Scientist: The target is the protein PBDC1 homolog from Ustilaginomycotina.

Target sequence: MSLSTFDPNQAQNLPEIEKQIAVRCVEHAQTYWSLLQKVRGSALRLTKLDNDIYSDFEQTFPELASSDDAIRKIDEDAMKSPAGKEKWRNFIMKYEKTVADYNFGTLIRTDASDEYTQDNTIFLTRFQFYVFEIARCRRGMNDWVFHQARKEKSENAAK

Starting minibinder: NDDDDEEQKERERSALFKARYLAIVFVKAGIFASGYIALAGPMLRGMKEAGASEEALSEGWQIFAKERTKMGPEDQRRLIEALRAALQ

Colleague: All structures and binding changes here come from a prediction model's assessment of each variant, not from measurement.

Scientist: What does I24->Y do? In the binder's first helix, I24 rests against target L107, Y116, T117, Q118 and T121.

Colleague: It ranks worse than the start, which remains the working design. The variant has no reliable placement on the target; perhaps tyrosine's ring is too bulky for this patch.

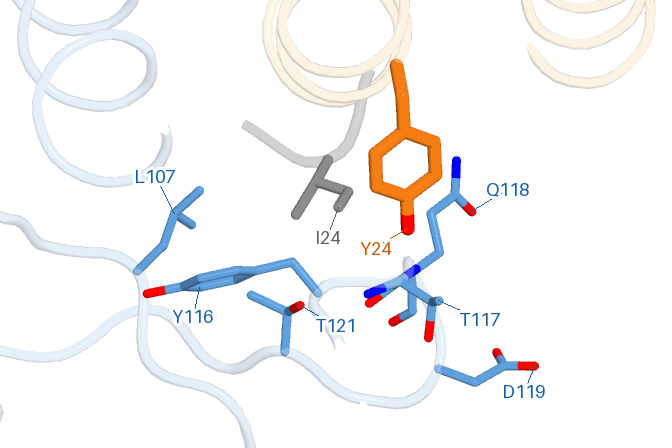
I24->Y overlaid on the starting pose near target L107, Y116 and T121, with the old side chain gray, the new one orange and target residues blue. Dashes in these pictures mark polar contacts in a single prediction; a bond that most other predictions lack is treated as absent in the text.

Scientist: And L22->I + K28->H + A29->L + F32->M? Binder L22 grazes target A22 and V26, K28 hydrogen-bonds to the target backbone at Q118 and T121, A29 meets target F123, and loop residue F32 contacts target E18.

Colleague: Computed binding goes down, and the pose is uncertain. Histidine may lack lysine's reach to the backbone, but any of the four mutations could contribute.

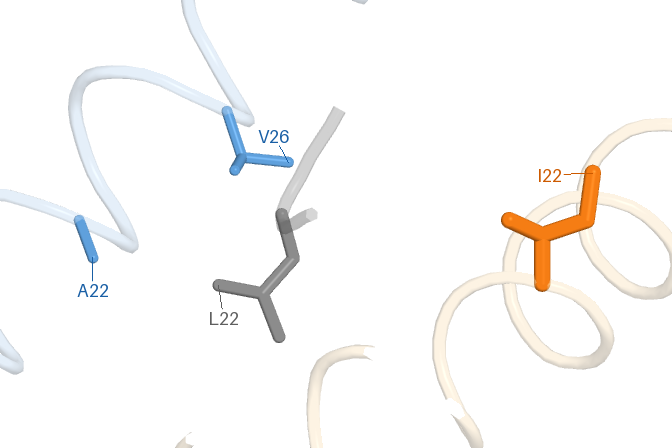
L22->I overlaid on the starting pose beside target A22 and V26.

Scientist: What about Y21->I? This first-helix tyrosine lies against target V26, A29, Q30 and Y116.

Colleague: It ranks far better and becomes the working design. Isoleucine keeps all those contacts except Q30, and binder F17 gains packing against target A29 and Y116. A compact hydrophobic side chain probably lets the ring of F17, one helical turn away, settle in.

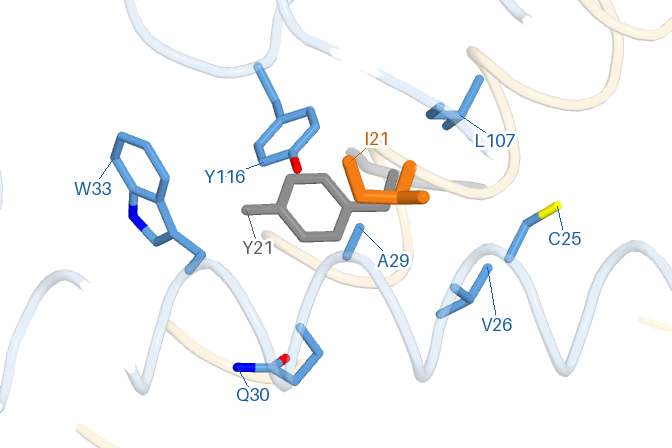
Y21->I among target V26, A29, Q30 and Y116.

Scientist: Next is F17->L + I24->W. Binder F17 now touches target A29, Q30, W33 and Y116, while I24 touches target L107, T117, Q118 and T121.

Colleague: The pair is predicted to be very damaging, with no dependable pose. Losing an aromatic ring at 17 or crowding the site at 24 could each explain it.

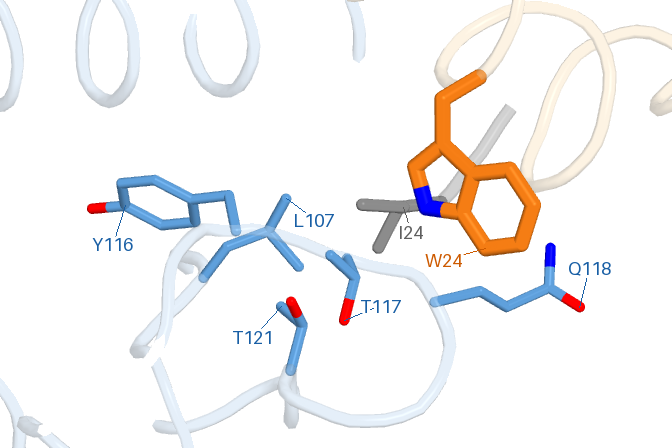
I24->W overlaid on the working design's pose near target L107, Q118 and T121.

Scientist: How does L22->I + I24->T fare? Binder L22 only brushes target A22 and V26, whereas I24 sits against the patch around target L107.

Colleague: It ranks far worse and cannot be placed confidently. Threonine is branched like isoleucine but smaller and polar, so it may pack poorly there. The effect of L22->I cannot be separated out.

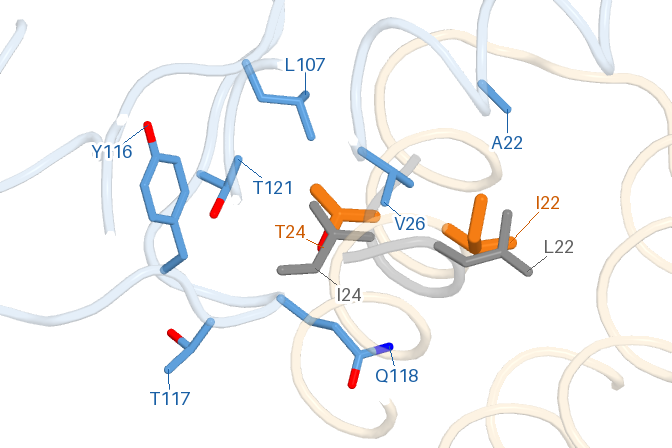
L22->I + I24->T with target A22, V26, L107 and T121.

Scientist: Take F17->I + K18->L + V27->D + K66->R. Binder F17 lies by target W33 and Y116, K18 against target V26 and Q30, and V27 against target Q118. K66, in the binder's third helix, has no steady contact.

Colleague: Computed binding drops sharply, and the new contacts are uncertain. Losing the F17 ring is again plausible as a cause, though not isolated.

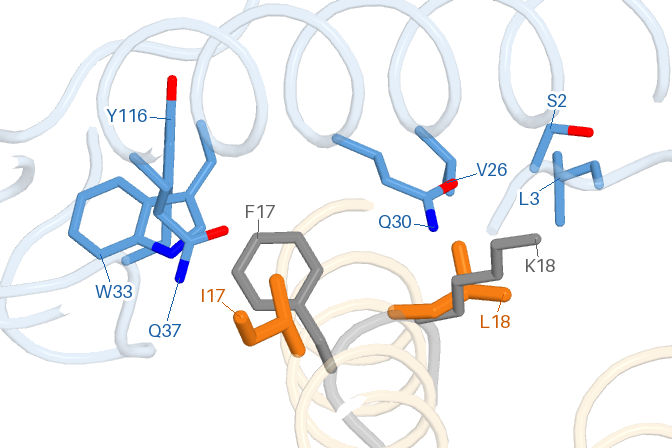
F17->I + K18->L near target V26, Q30, W33 and Y116.

Scientist: What happens with V27->E + G35->T? Binder V27 leans on target Q118, and G35, in the second helix, hardly reaches target K19.

Colleague: Computed binding goes up, and both mutations carry forward. Binder T35 hydrogen-bonds to target E18 and packs against E18 and K19. The new glutamate still meets target Q118, although binder E67 loses its hydrogen bond there. Threonine supplies a hydroxyl and a methyl that glycine lacks, a likely benefit, but the pair shares the credit.

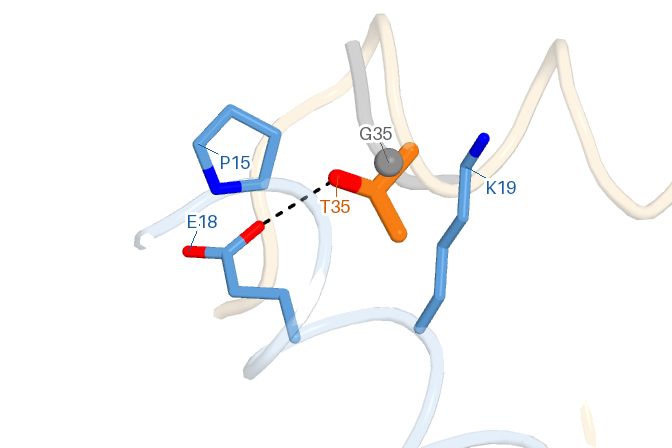
G35->T beside target P15, E18 and K19.

Scientist: And F17->Y + I24->Q? The phenylalanine spans target A29, Q30, W33 and Y116, and the isoleucine covers target L107, T117, Q118 and T121.

Colleague: That ranks far worse. Binder Y17 keeps target W33 and Y116 and adds T117, but leaves A29 and Q30. Binder Q24 hydrogen-bonds to target D119 and T121, yet packs only against T121. The new polar bonds apparently cannot replace the lost packing.

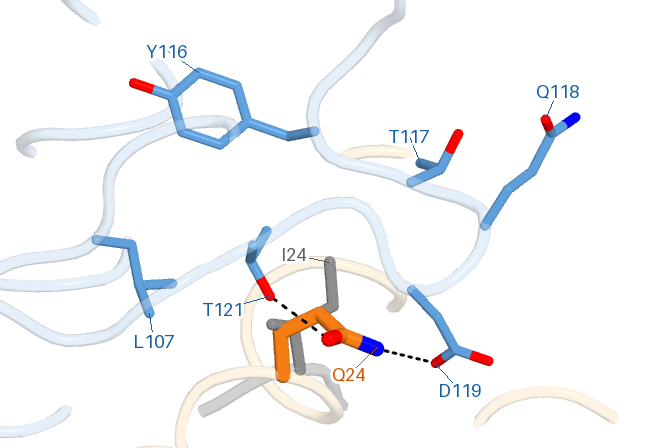
I24->Q near target L107, D119 and T121.

Scientist: Consider K18->R + I24->V + E27->D + G30->K. Binder K18 meets target V26 and Q30, I24 the target's L107 patch, and E27 target Q118. Binder loop residue G30 skims target E18.

Colleague: The set is predicted to be tolerated, ranking about the same, and is not kept. Arginine adds a hydrogen bond to target Q30, while valine retains target L107, Q118 and T121. Binder D27 and K30 make only glancing contact, and K28 loses its bond to the target's T121 backbone. Valine probably preserves enough of isoleucine's hydrophobic shape.

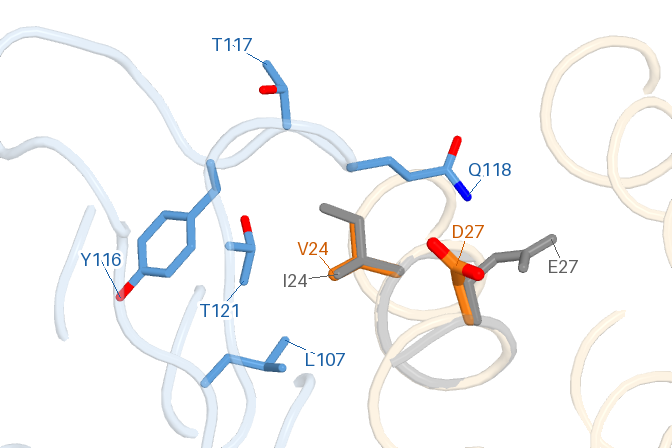
I24->V + E27->D with target L107, Q118 and T121.

Scientist: What of S14->I + E27->V + F32->E + P42->E? Binder S14 hydrogen-bonds to target Q30, E27 touches target Q118, and F32 holds target E18 through packing and a backbone hydrogen bond. Second-helix P42 has no stable partner.

Colleague: It ranks better and becomes the working design. Binder E42 forms a salt bridge with target K19, I14 packs against target Q30, and E32 keeps both interactions with target E18. The restored V27 only grazes target Q118, while binder E67 regains its bond there. Pairing opposite charges may help, though no mutation is tested alone.

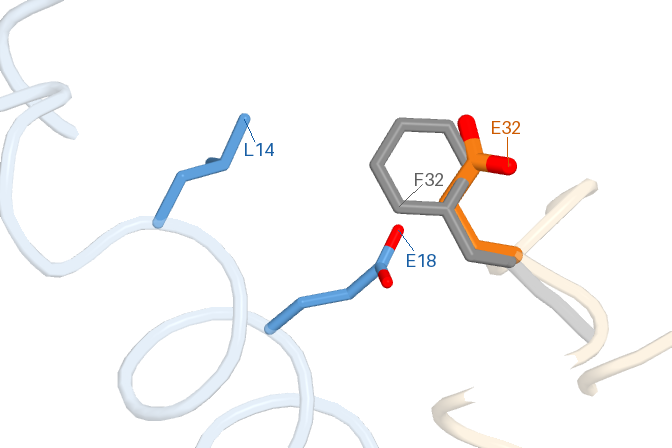
F32->E beside target L14 and E18.

Scientist: Then F17->W + K28->L? Binder F17 nestles against target W33 and Y116, and K28 bonds to the backbone of target Q118.

Colleague: Computed binding falls steeply, leaving no trustworthy pose. Tryptophan may be too large, and leucine's side chain cannot donate lysine's hydrogen bond.

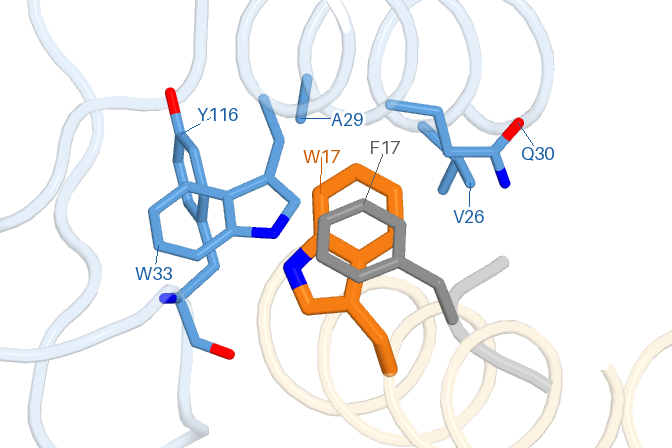
F17->W among target A29, Q30, W33 and Y116.

Scientist: How about I21->E + I24->S? Binder I21 contacts target V26, A29 and Y116, and I24 contacts target L107, Y116 through Q118, and T121.

Colleague: It ranks far worse, and the binder shifts. Glutamate trades target A29 for L107, and serine touches only target T121. Binder L22 loses target V26, and K28 loses its backbone partner. Putting a charge and a small polar group here probably undermines the interface's hydrophobic centre.

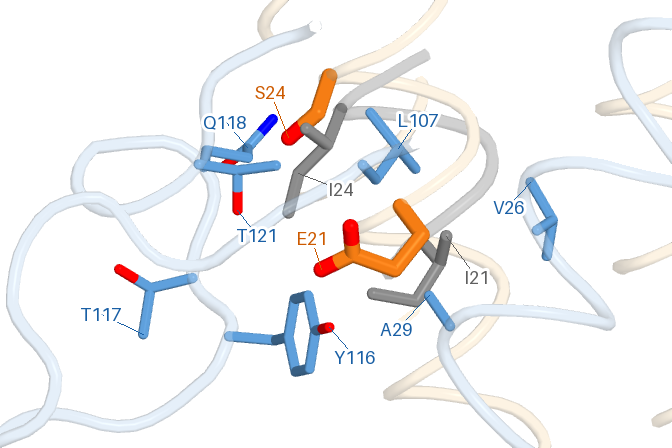
I21->E + I24->S with target V26, L107, Y116 and T121.

Scientist: What does R11->A do? This first-helix arginine has no lasting target contact.

Colleague: Computed binding is essentially unchanged, so the working design keeps R11. Alanine makes no steady contact either, suggesting the position lies outside the interface.

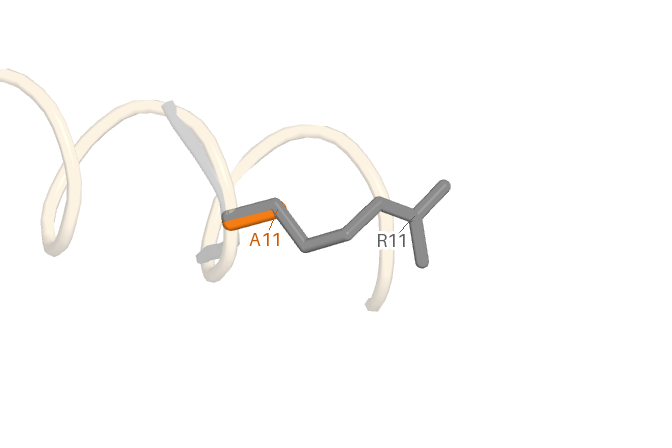
R11->A, with no target residue close enough to draw.

Scientist: And F17->M + V27->A + K28->M + A29->L? Binder F17 covers target A29, Q30, W33 and Y116. Binder V27 brushes target Q118, K28 bonds to that residue's backbone, and binder A29 meets target F123.

Colleague: The combination is predicted to be severely damaging. Binder A27 and L29 pack against target Q118 and F123 respectively, but M17 loses target A29, and M28 swaps the hydrogen bond for packing on target T121 and I122. Binder I21 trades target Y116 for Q30, while I24 and V25 both lose target L107. That disturbed central packing may explain the drop.

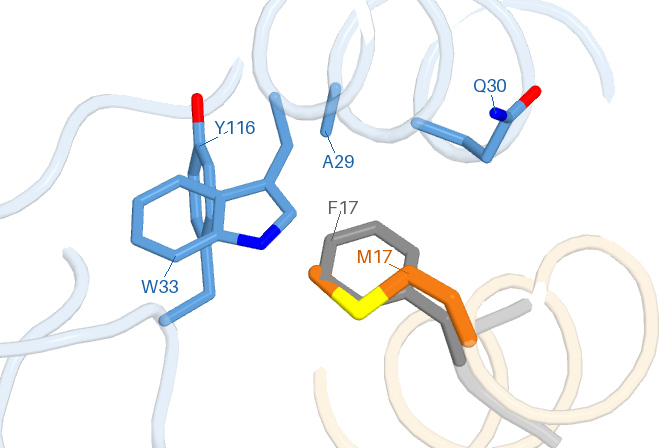
F17->M near target A29, Q30, W33 and Y116.

Scientist: What about I14->L + K28->N + I31->V + E42->Y? In order, the old residues contact target Q30, the Q118 backbone, both E18 and A22, and K19.

Colleague: It ranks much worse. Leucine keeps target Q30, and asparagine bonds to the target backbone at Q118 and T121. However, valine loses target A22, tyrosine finds no steady partner, and binder K18 loses a salt bridge to target E27. The lost charge pairs and thinner loop packing may outweigh asparagine's bonds.

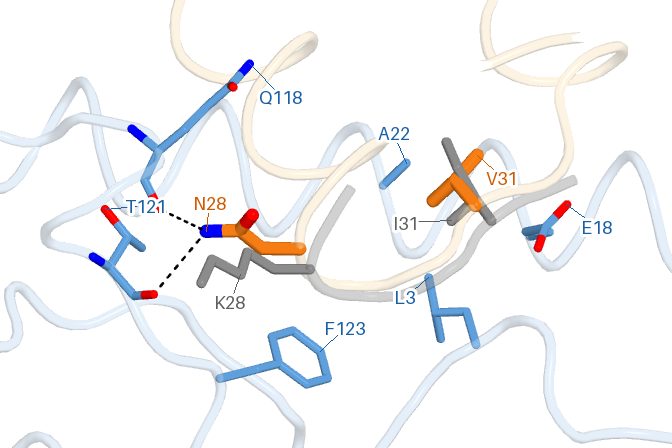
K28->N + I31->V with target E18, A22, Q118 and T121.

Scientist: How does K18->L + I21->W + K28->N + K70->Y compare? Binder K18 touches target V26, E27 and Q30, and I21 target V26, A29 and Y116. Binder K28 bonds to target Q118, which third-helix K70 just grazes.

Colleague: Computed binding goes far down. With no reliable pose, contacts cannot explain it, though tryptophan may crowd a site where isoleucine already outranks tyrosine.

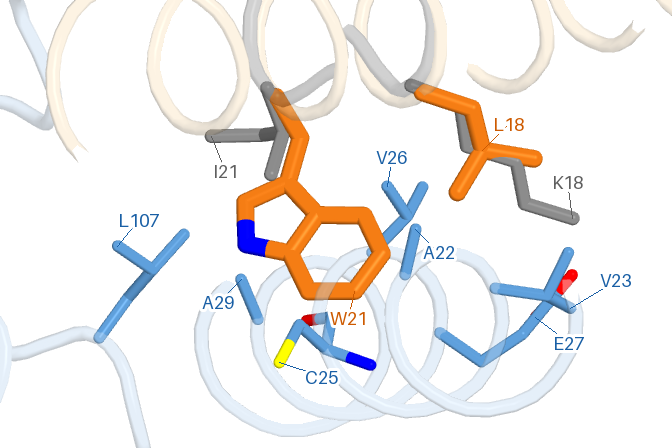
K18->L + I21->W overlaid on the working design's pose near target V26, E27 and A29.

Scientist: Which design ranks best overall?

Colleague: The one carrying S14->I + Y21->I + F32->E + G35->T + P42->E. It ranks far better than the start and has a confidently predicted interface.

Its sequence: NDDDDEEQKERERIALFKARILAIVFVKAGIEASTYIALAGEMLRGMKEAGASEEALSEGWQIFAKERTKMGPEDQRRLIEALRAALQ

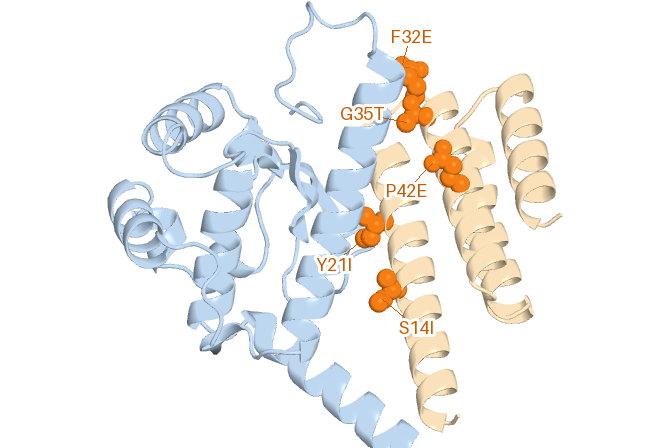
The whole final complex, with the target pale blue, the binder pale orange and side chains that differ from the start as orange spheres.

Scientist: So what does this target want from a binder?

Colleague: The predictions favor a hydrophobic first-helix face, with binder F17, I21, I24 and V25 covering target A22, V26, A29, W33, L107 and Y116. The clearest evidence is for isoleucine over tyrosine at 21 and 24, with valine apparently tolerated at 24. Phenylalanine seems preferred at 17, although its replacements always come with other mutations.

Around that face, they favor polar partners: binder K18 for target E27, K28 for the target's Q118 backbone, T35 and the backbone at 32 for target E18, and E42 for target K19. Binder I31 and L39 add hydrophobic packing. These roles rest on modelled contacts and combined mutations, so they are less certain. The predictions argue against bulky rings or polar side chains at binder 21 and 24, and against giving up F17 or the flanking salt bridges.